Engineer: The target is a DUF4262 domain-containing protein from Actinomycetes, possibly just one domain of it. The site mixes greasy side chains with polar and charged ones along a helix and nearby loops. How does a nanobody cover the former without stranding the latter away from water?

The target sequence is: MTEVIAYALRVLESSRICRCVICHDYGDRDEYDAGDQGVIGNVKEFGSSVTGVAADEKGPGWSYTIGRWHSRGEPELAMFGLDLRVMQSCLNILGERDGLADGQSHDDVVKGYPLRLRTVEPAWFRAFFGQAMWFYRQPPIPVLQVVWPDREGAFPWDTGSLAQPHLWRAPADHVPGVWTQDV

The starting nanobody is: QVQLVESGGGLVQAGDSLTLSCAASGRFGSNYVIGWFRQHPGKEREFVASILLVSSRRYYADSVKGRFTISRDDVKNMVYLQMNSLKPEDTAVYYCAAGELSLDLTDASEWDYWGQGTQVTVSS

Structure prediction before any mutation:
């Protein structure tokens, strides 16, 4: 192997640096609460953690993974607007599949409901993925939204339904920040 | 095709422990859940616990959380329900069930396969 090839391989490897709280000591490890420690423990033991935000008076719940990027260089998964237990199970099932990518259709996750994967626009991260932002500390982190159809099999890009957020579109009112800035 | 056979029921005293077993045979898809329902005399079946086969993610009814533990032995195709600190209100016929993940895991009508049931009686 020539020195040029060895140098190029070393540069490619360094460009995938993960600077999450596991890979780097930011000096605040004694400040972590039980939830933070739980996420870190799950990522170390299982390669990922599944976080859930319960529905409340302000809106429906959502669930997302943390750690898939750290462990395997794969996108995180997020799902919105269904029962939290169902969504967390969906993310577990999908998380076992290889090569998850934008535009894919997935059967045999929820009985009778095909699912679609769509890339989340980074401008949404601050609104929905606060614990992932805390964990990773630095963008970019790719996220795929798991989009479900209505009972008639129609998807939100055809119906305009807002039963789940349309995170594949940039938000109308986004504000620049680390997670929302162009790269 | 899935078949489910429960065992381990019986008569115990309040405060005792008991382990139910479910022998599960057949082909399970990657989205399958195995769980337990129970039926009190004169009532409908109610959800007790479930385990998602692909990840071992577990769910429990509030009435049993902290006392019951569901577990799985992949090699033997067995699912267990460890029941601790049993109470007279736990007296019921316990059913093992299996199906694909559905929108409502607590809805017995969403589960495709059922065992014959095993009686658990907790005396005071």
């Amino acid at each position: 192997m020539t020195e040029v090839i060895a140098y190029a391989l070393r540069v490619l490897e360094s460009s995938r640096i993960c600077r999450c709280v596991i890979c780097h000591d930011y000096g605040d490890r004694d400040e972590y609460d039980a939830g933070d420690q739980g996420v870190i423990g799950n990522v170390k033991e299982f390669g990922s953690s599944v976080t859930g935000v319960a529905a409340d008076e302000k809106g429906p719940g959502w669930s997302y993974t943390i750690g898939r990027w750290h462990s395997r260089g794969e996108p995180e998964l997020a799902m919105f607007g269904l029962d939290l237990r169902v969504m967390q199970s969906c993310l577990n099932i999908l998380g076992e599949r290889d090569g998850l990518a934008d535009g894919q259709s997935h059967d045999d996750v929820v009985k009778g409901y095909p699912l679609r994967l769509r890339t989340v626009e980074p401008a949404w991260f601050r609104a929905f993925f606060g614990q992932a932002m805390w964990f990773y500390r630095q963008p970019p982190i790719p996220v795929l939204q798991v989009v479900w159809p209505d009972r008639e099999g129609a998807f939100p890009w055809d119906t305009g339904s807002l039963a789940q957020p349309h995170l594949w579109r940039a938000p109308a009112d986004h504000v620049p920040g680390v997670w929302t800035q162009d790269v | 095709q899935v078949q489910l056979v429960e065992s381990g029921g019986g008569l115990v005293q309040a405060g005792d422990s008991l382990t139910l077993s479910c022998a599960a045979s057949g082909r399970f898809g990657s989205n399958y859940v195995i769980g337990w329902f129970r039926q009190h005399p004169g009532k409908e079946r109610e959800f007790v616990a479930s385990i998602l086969l692909v990840s071992s993610r577990r769910y429990y009814a509030d009435s049993v959380k902290g006392r019951f533990t569901i577990s799985r032995d992949d090699v033997k195709n067995m699912v267990y329900l460890q029941m601790n600190s049993l109470k007279p209100e736990d007296t019921a016929v316990y059913y093992c069930a299996a199906g694909e993940l559905s929108l409502d895991l607590t809805d017995a009508s969403e589960w495709d396969y059922w065992g014959q049931g095993t009686q658990v009686t907790v005396s005071s």

Analyst: That depends on side-chain size, shape and charge. Every structure and binding change here is a computational prediction, not an observation. Numbering is sequential along each chain, with no antibody scheme. Edits are always to the binder, and each step is compared with the best design so far.

Engineer: Take L52E/R57I/T106K. In CDR2, L52 rests on target S89 and I93, while R57 lies against Q88 and hydrogen-bonds to N92. T106, in CDR3, has no steady partner.

Analyst: The modelled interaction gets much weaker, and no reliable pose emerges. Burying glutamate beside the target's I93 could be costly, though any of the edits may contribute.

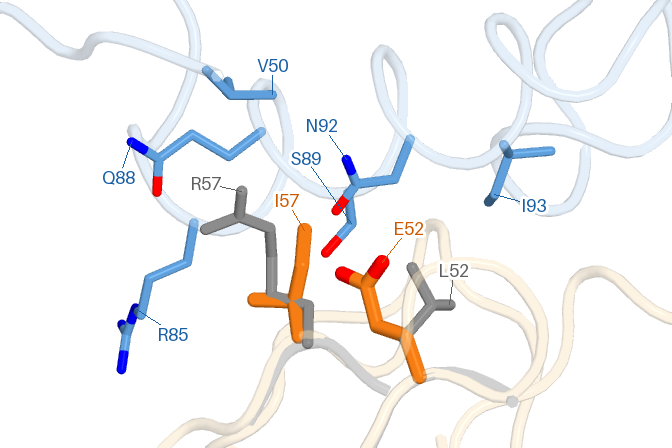
R57I and L52E overlaid on the earlier pose near target S89, N92 and I93, with old side chains gray, new ones orange and target residues blue. Here and below, any dashes link polar atoms that lie close in one sampled model; the text counts only contacts that most of the models share.

Engineer: What about L52Y/S102I/D112A? In CDR3, S102 grazes target V86 and V110, and D112 forms a salt bridge with K111.

Analyst: It scores far below the start, with no dependable pose. Tyrosine may fit leucine's space poorly, and alanine cannot keep the salt bridge.

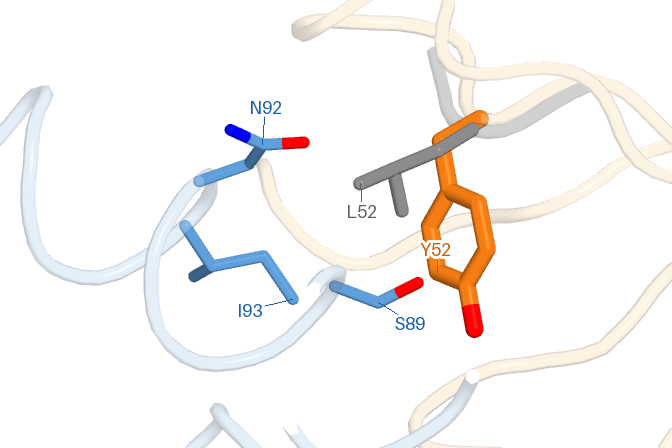
L52Y overlaid on the earlier pose near target S89, N92 and I93.

Engineer: And L52V/S55H/E100Y? S55 hydrogen-bonds to target N92. E100, in CDR3, leans on K111 but sits near the like-charged D108.

Analyst: It underperforms badly in silico, and its placement is uncertain. All three setbacks replace L52, hinting that leucine's shape matters, although none isolates it.

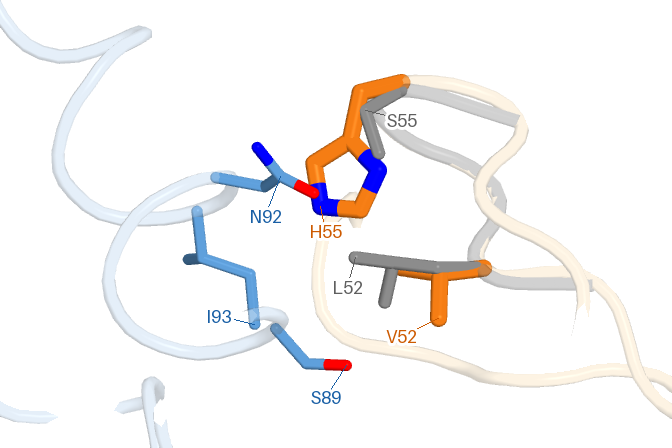
S55H and L52V overlaid on the earlier pose near target S89, N92 and I93.

Engineer: Next is N31R/L103S. N31, in CDR1, hydrogen-bonds to the backbone of target D108 and V109. L103, in CDR3, lies against V110 and Y113.

Analyst: The modelled interaction weakens sharply, leaving no convincing pose. Arginine probably cannot copy asparagine's short-range bonds, and serine offers little hydrophobic surface.

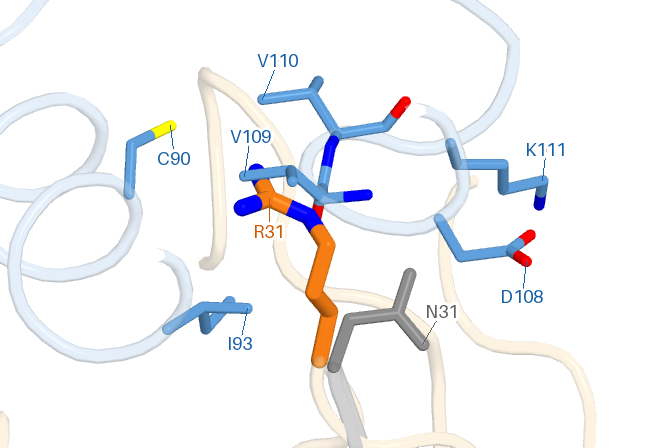
N31R overlaid on the earlier pose near target D108, V109 and V110.

Engineer: How does S55R/R57Q/T106D fare? S55 and R57 both hydrogen-bond to target N92, and T106 is unengaged.

Analyst: It outperforms the start in silico and becomes the best design so far. R55 reaches target F46 and hydrogen-bonds to S48, including its backbone. Q57 only brushes N92, while D106 forms a salt bridge with R85. Both new attachments plausibly help, but their shares are unknown.

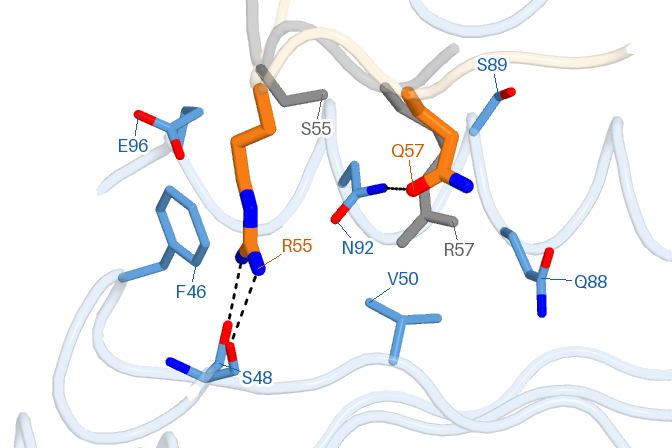
S55R and R57Q near target F46, S48 and N92.

Engineer: Then N31S/L101D? N31 now also touches target I93. L101, in CDR3, covers S89, C90 and I93 and makes a backbone hydrogen bond with K111.

Analyst: That scores far below the best design so far, with no trustworthy pose. Aspartate would put charge on a largely nonpolar surface, and serine may miss the target backbone.

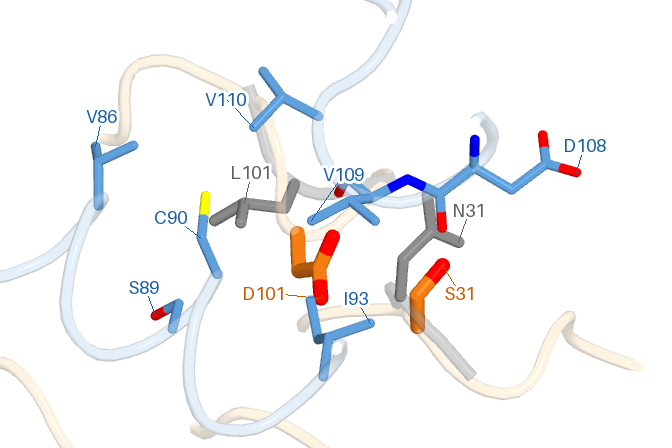
L101D and N31S overlaid on the earlier pose near target C90, I93 and V109.

Engineer: Consider L103V/D112T, at the residues touching target V110 and Y113 and pairing with K111.

Analyst: The modelled interaction gets far weaker. The nanobody adopts a different pose, with V103 just grazing target Y26 and T112 unengaged. Trimming a hydrophobic contact while removing a salt bridge may unmoor CDR3.

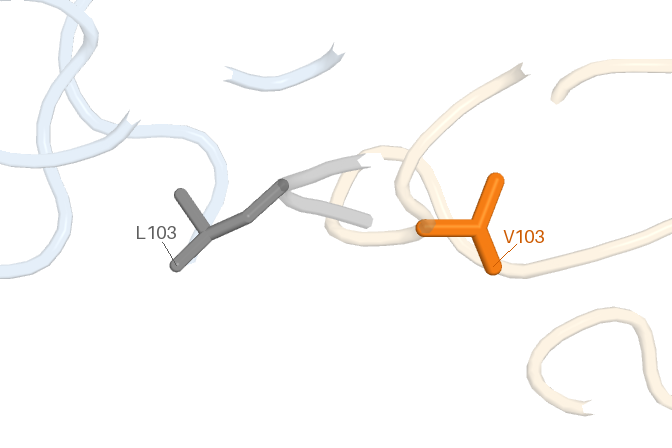
L103V with the old binder laid onto the new pose, and no target residue close enough to draw.

Engineer: What of N31T/L103F/D104L? N31 holds the target's D108 and V109, L103 meets V110 and Y113, and D104 has no regular contact.

Analyst: It underperforms heavily in silico. F103 adds target L82 and V86, but T31 keeps only I93, L104 finds no partner, and binder E100 leaves K111. Losing the backbone bonds at position 31 may outweigh any added packing.

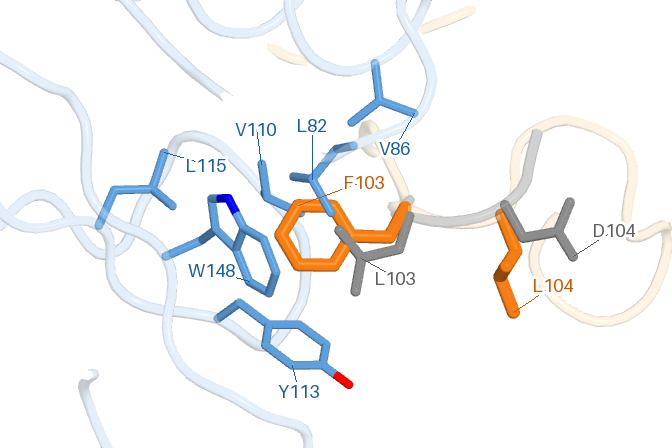
L103F and D104L near target L82, V86, V110 and Y113.

Engineer: And E100L/L101E? E100 sits by target D108 and K111, and L101 on S89, C90 and I93.

Analyst: The pair scores far below the best design so far. E101 gains a salt bridge with target R85 and a hydrogen bond to S89, but L100 is unengaged, and binder N31 loses V109. The new polar contacts apparently cannot repay that disruption and the cost of burying charge.

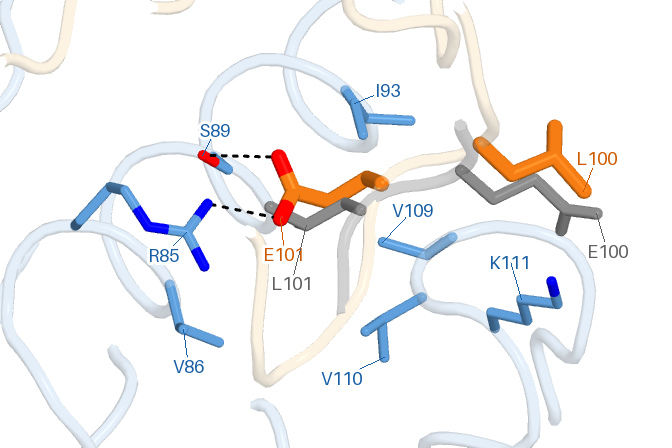
L101E and E100L near target R85, S89, I93 and K111.

Engineer: Now V33F/L103F. V33, in CDR1, has no steady contact, and L103 rests on target V110 and Y113.

Analyst: The modelled interaction gets stronger, making this the best design so far. F103 adds target L82 and W148, while F33 merely skims S89. Binder L101 spreads onto V86, V109 and V110. Fuller hydrophobic coverage is the likely reason, and the earlier setback with L103F probably came from its companion edits.

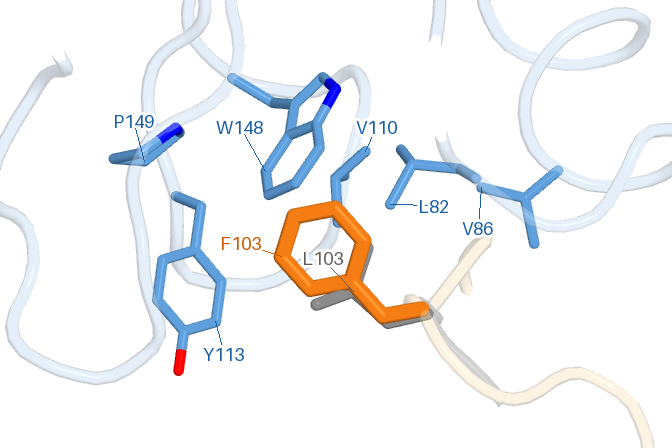
L103F near target L82, V110, Y113 and W148.

Engineer: How about L52Y/Y59Q? L52 touches target S89 and I93. Y59, in CDR2, lies along R85 and hydrogen-bonds to its backbone and to S89.

Analyst: It underperforms by a wide margin in silico. Q59 preserves those contacts, but Y52 loses S89, and binder N31 slips off V109. Tyrosine at 52 may nudge the neighbouring loop out of register.

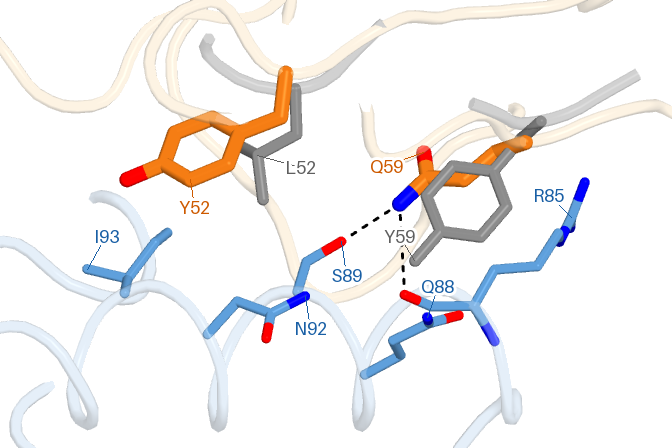
Y59Q and L52Y near target R85, S89 and I93.

Engineer: Take Y59W/E100W. Y59 hydrogen-bonds to target R85 and S89, and E100 touches K111 near D108.

Analyst: This scores below the best design so far. W100 removes the charge repulsion and bonds to the target's V109 backbone, but binder N31 loses that bond. W59 stays on R85 without either hydrogen bond. The exchange seems to cost more than it supplies.

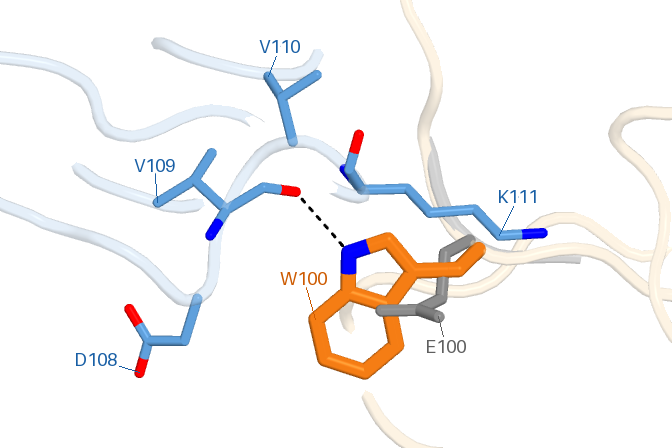
E100W near target D108, V109 and K111.

Engineer: What does F103W/L105R do? F103 contacts target L82, V110, Y113 and W148, and L105 lies on R85 and V86.

Analyst: The modelled interaction gets weaker. W103 keeps those contacts and adds V86, but R105 brings positive charge beside target R85, and binder D106 loses its salt bridge. Repulsion looks the likelier cause.

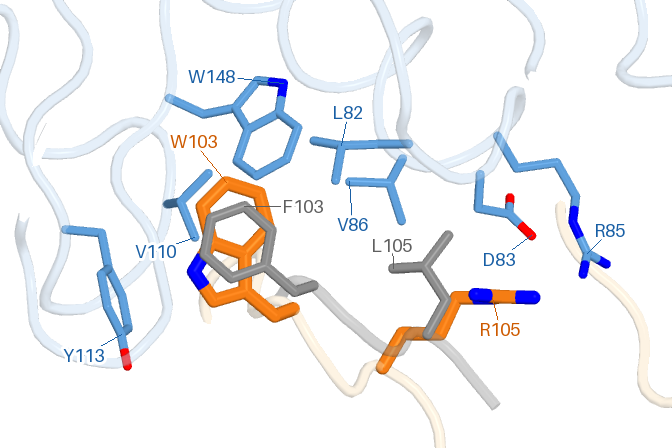
F103W and L105R near target R85, V86 and W148.

Engineer: And F33M/R55M? F33 skims target S89, while R55 touches F46 and N92 and hydrogen-bonds to S48.

Analyst: It underperforms in silico. M33 is unengaged, M55 retains only N92, and binder L101 covers less surface. Methionine cannot reproduce arginine's hydrogen bonds, which may explain the decline.

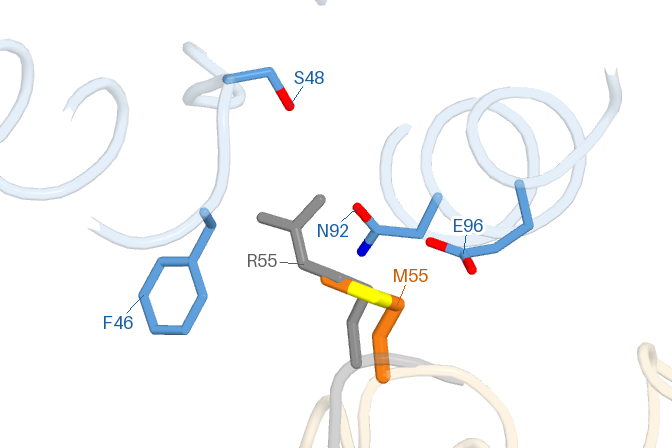
R55M near target F46, S48 and N92.

Engineer: Consider R55Y/Y59L/E110R. R55 holds target F46 and S48, Y59 bonds to R85 and S89, and E110, in CDR3, grazes K111.

Analyst: That scores below the best design so far. Y55 touches just N92, L59 keeps R85 but neither hydrogen bond, and R110 approaches the like-charged target R151. Each could contribute.

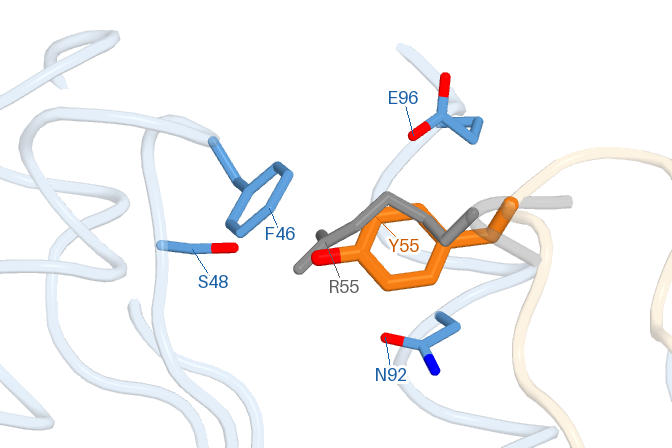
R55Y near target F46, S48 and N92.

Engineer: Then N31H/R55Y? N31 touches target I93 and D108 and bonds to the V109 backbone, while R55 reaches F46 and S48.

Analyst: The modelled interaction becomes much weaker. Y55 trades F46 and S48 for a hydrogen bond to E96, and H31 loses V109. The drop is larger than with the previous R55Y variant, which casts suspicion on N31H.

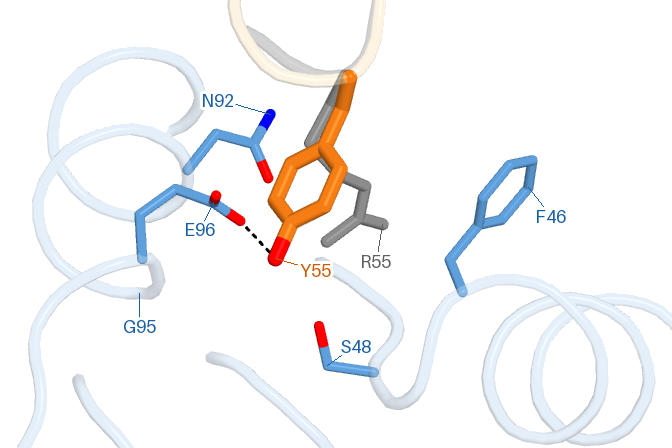
R55Y near target F46, S48, N92 and E96.

Engineer: What about F33T/V54Y/D106L? F33 brushes target S89, V54 in CDR2 rests on E96, and D106 pairs with R85.

Analyst: It scores far below the best design so far. Y54 hydrogen-bonds to E96, but T33 and L106 are unengaged, and binder R55 loses the S48 backbone. Giving up that bond and the salt bridge probably outweighs the gain.

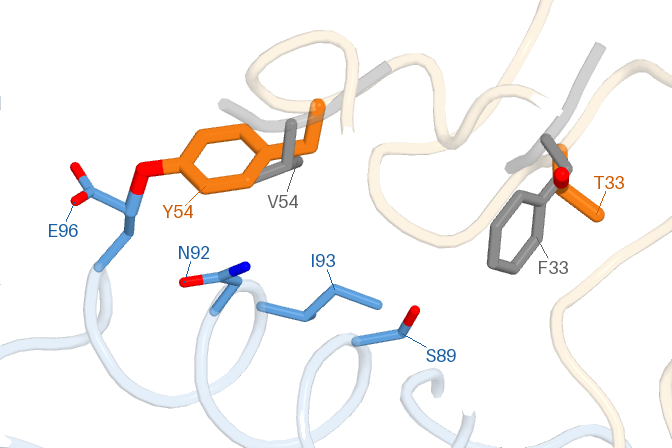
V54Y and F33T near target S89, N92 and E96.

Engineer: And F33I/I34M? F33 only just reaches target S89, and its CDR1 neighbour I34 has no steady contact.

Analyst: It scores about level, so the best design so far stays. Neither new residue engages the target. Binder L101 loses V86, V109 and V110, while V54 gains N92 and Y59 bonds to Q88. Phenylalanine at 33 appears dispensable, which points tentatively to L103F for the earlier gain.

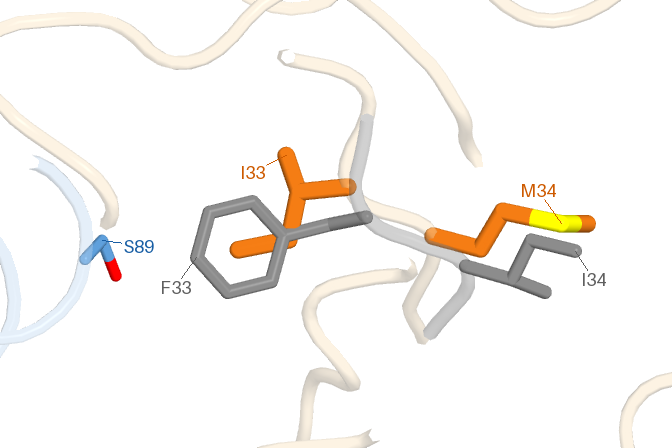
F33I and I34M near target S89.

Engineer: Which design comes out best overall?

Analyst: The one carrying V33F/S55R/R57Q/L103F/T106D. It scores far above the start, with a confidently predicted interface.

Its sequence is: QVQLVESGGGLVQAGDSLTLSCAASGRFGSNYFIGWFRQHPGKEREFVASILLVRSQRYYADSVKGRFTISRDDVKNMVYLQMNSLKPEDTAVYYCAAGELSFDLDDASEWDYWGQGTQVTVSS

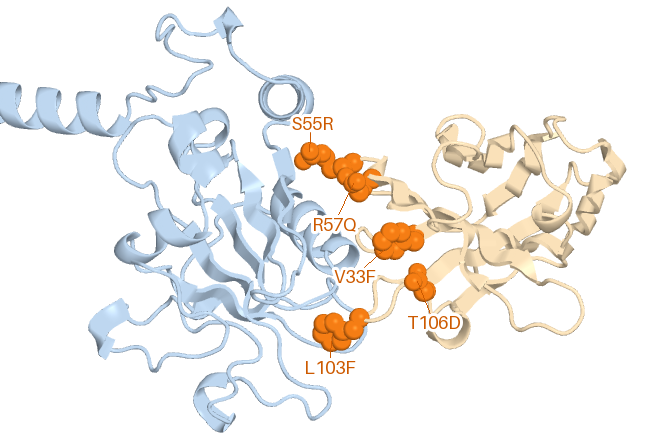
The whole final complex, with the target pale blue, the binder pale orange and side chains that differ from the start as orange spheres.

Engineer: So what does this target want from a binder?

Analyst: The predictions favor a hydrophobic core: binder L52 and L101 on the helix around target S89 and I93, L105 on V86, and an aromatic F103 against L82, V110, Y113 and W148. Around it, they favor well-placed polar groups: N31 to the target's V109 backbone, R55 to S48, Y59 to R85 and S89, and the aspartates D106 and D112 to R85 and K111.

They disfavor replacing N31 or L52, putting charge at 101, shrinking 103, and placing positive charge beside target R85. Positions 33 and 34 look more tolerant. Because the edits come in groups, these preferences are inferences, but a new contact repeatedly fails to pay when an established one is lost.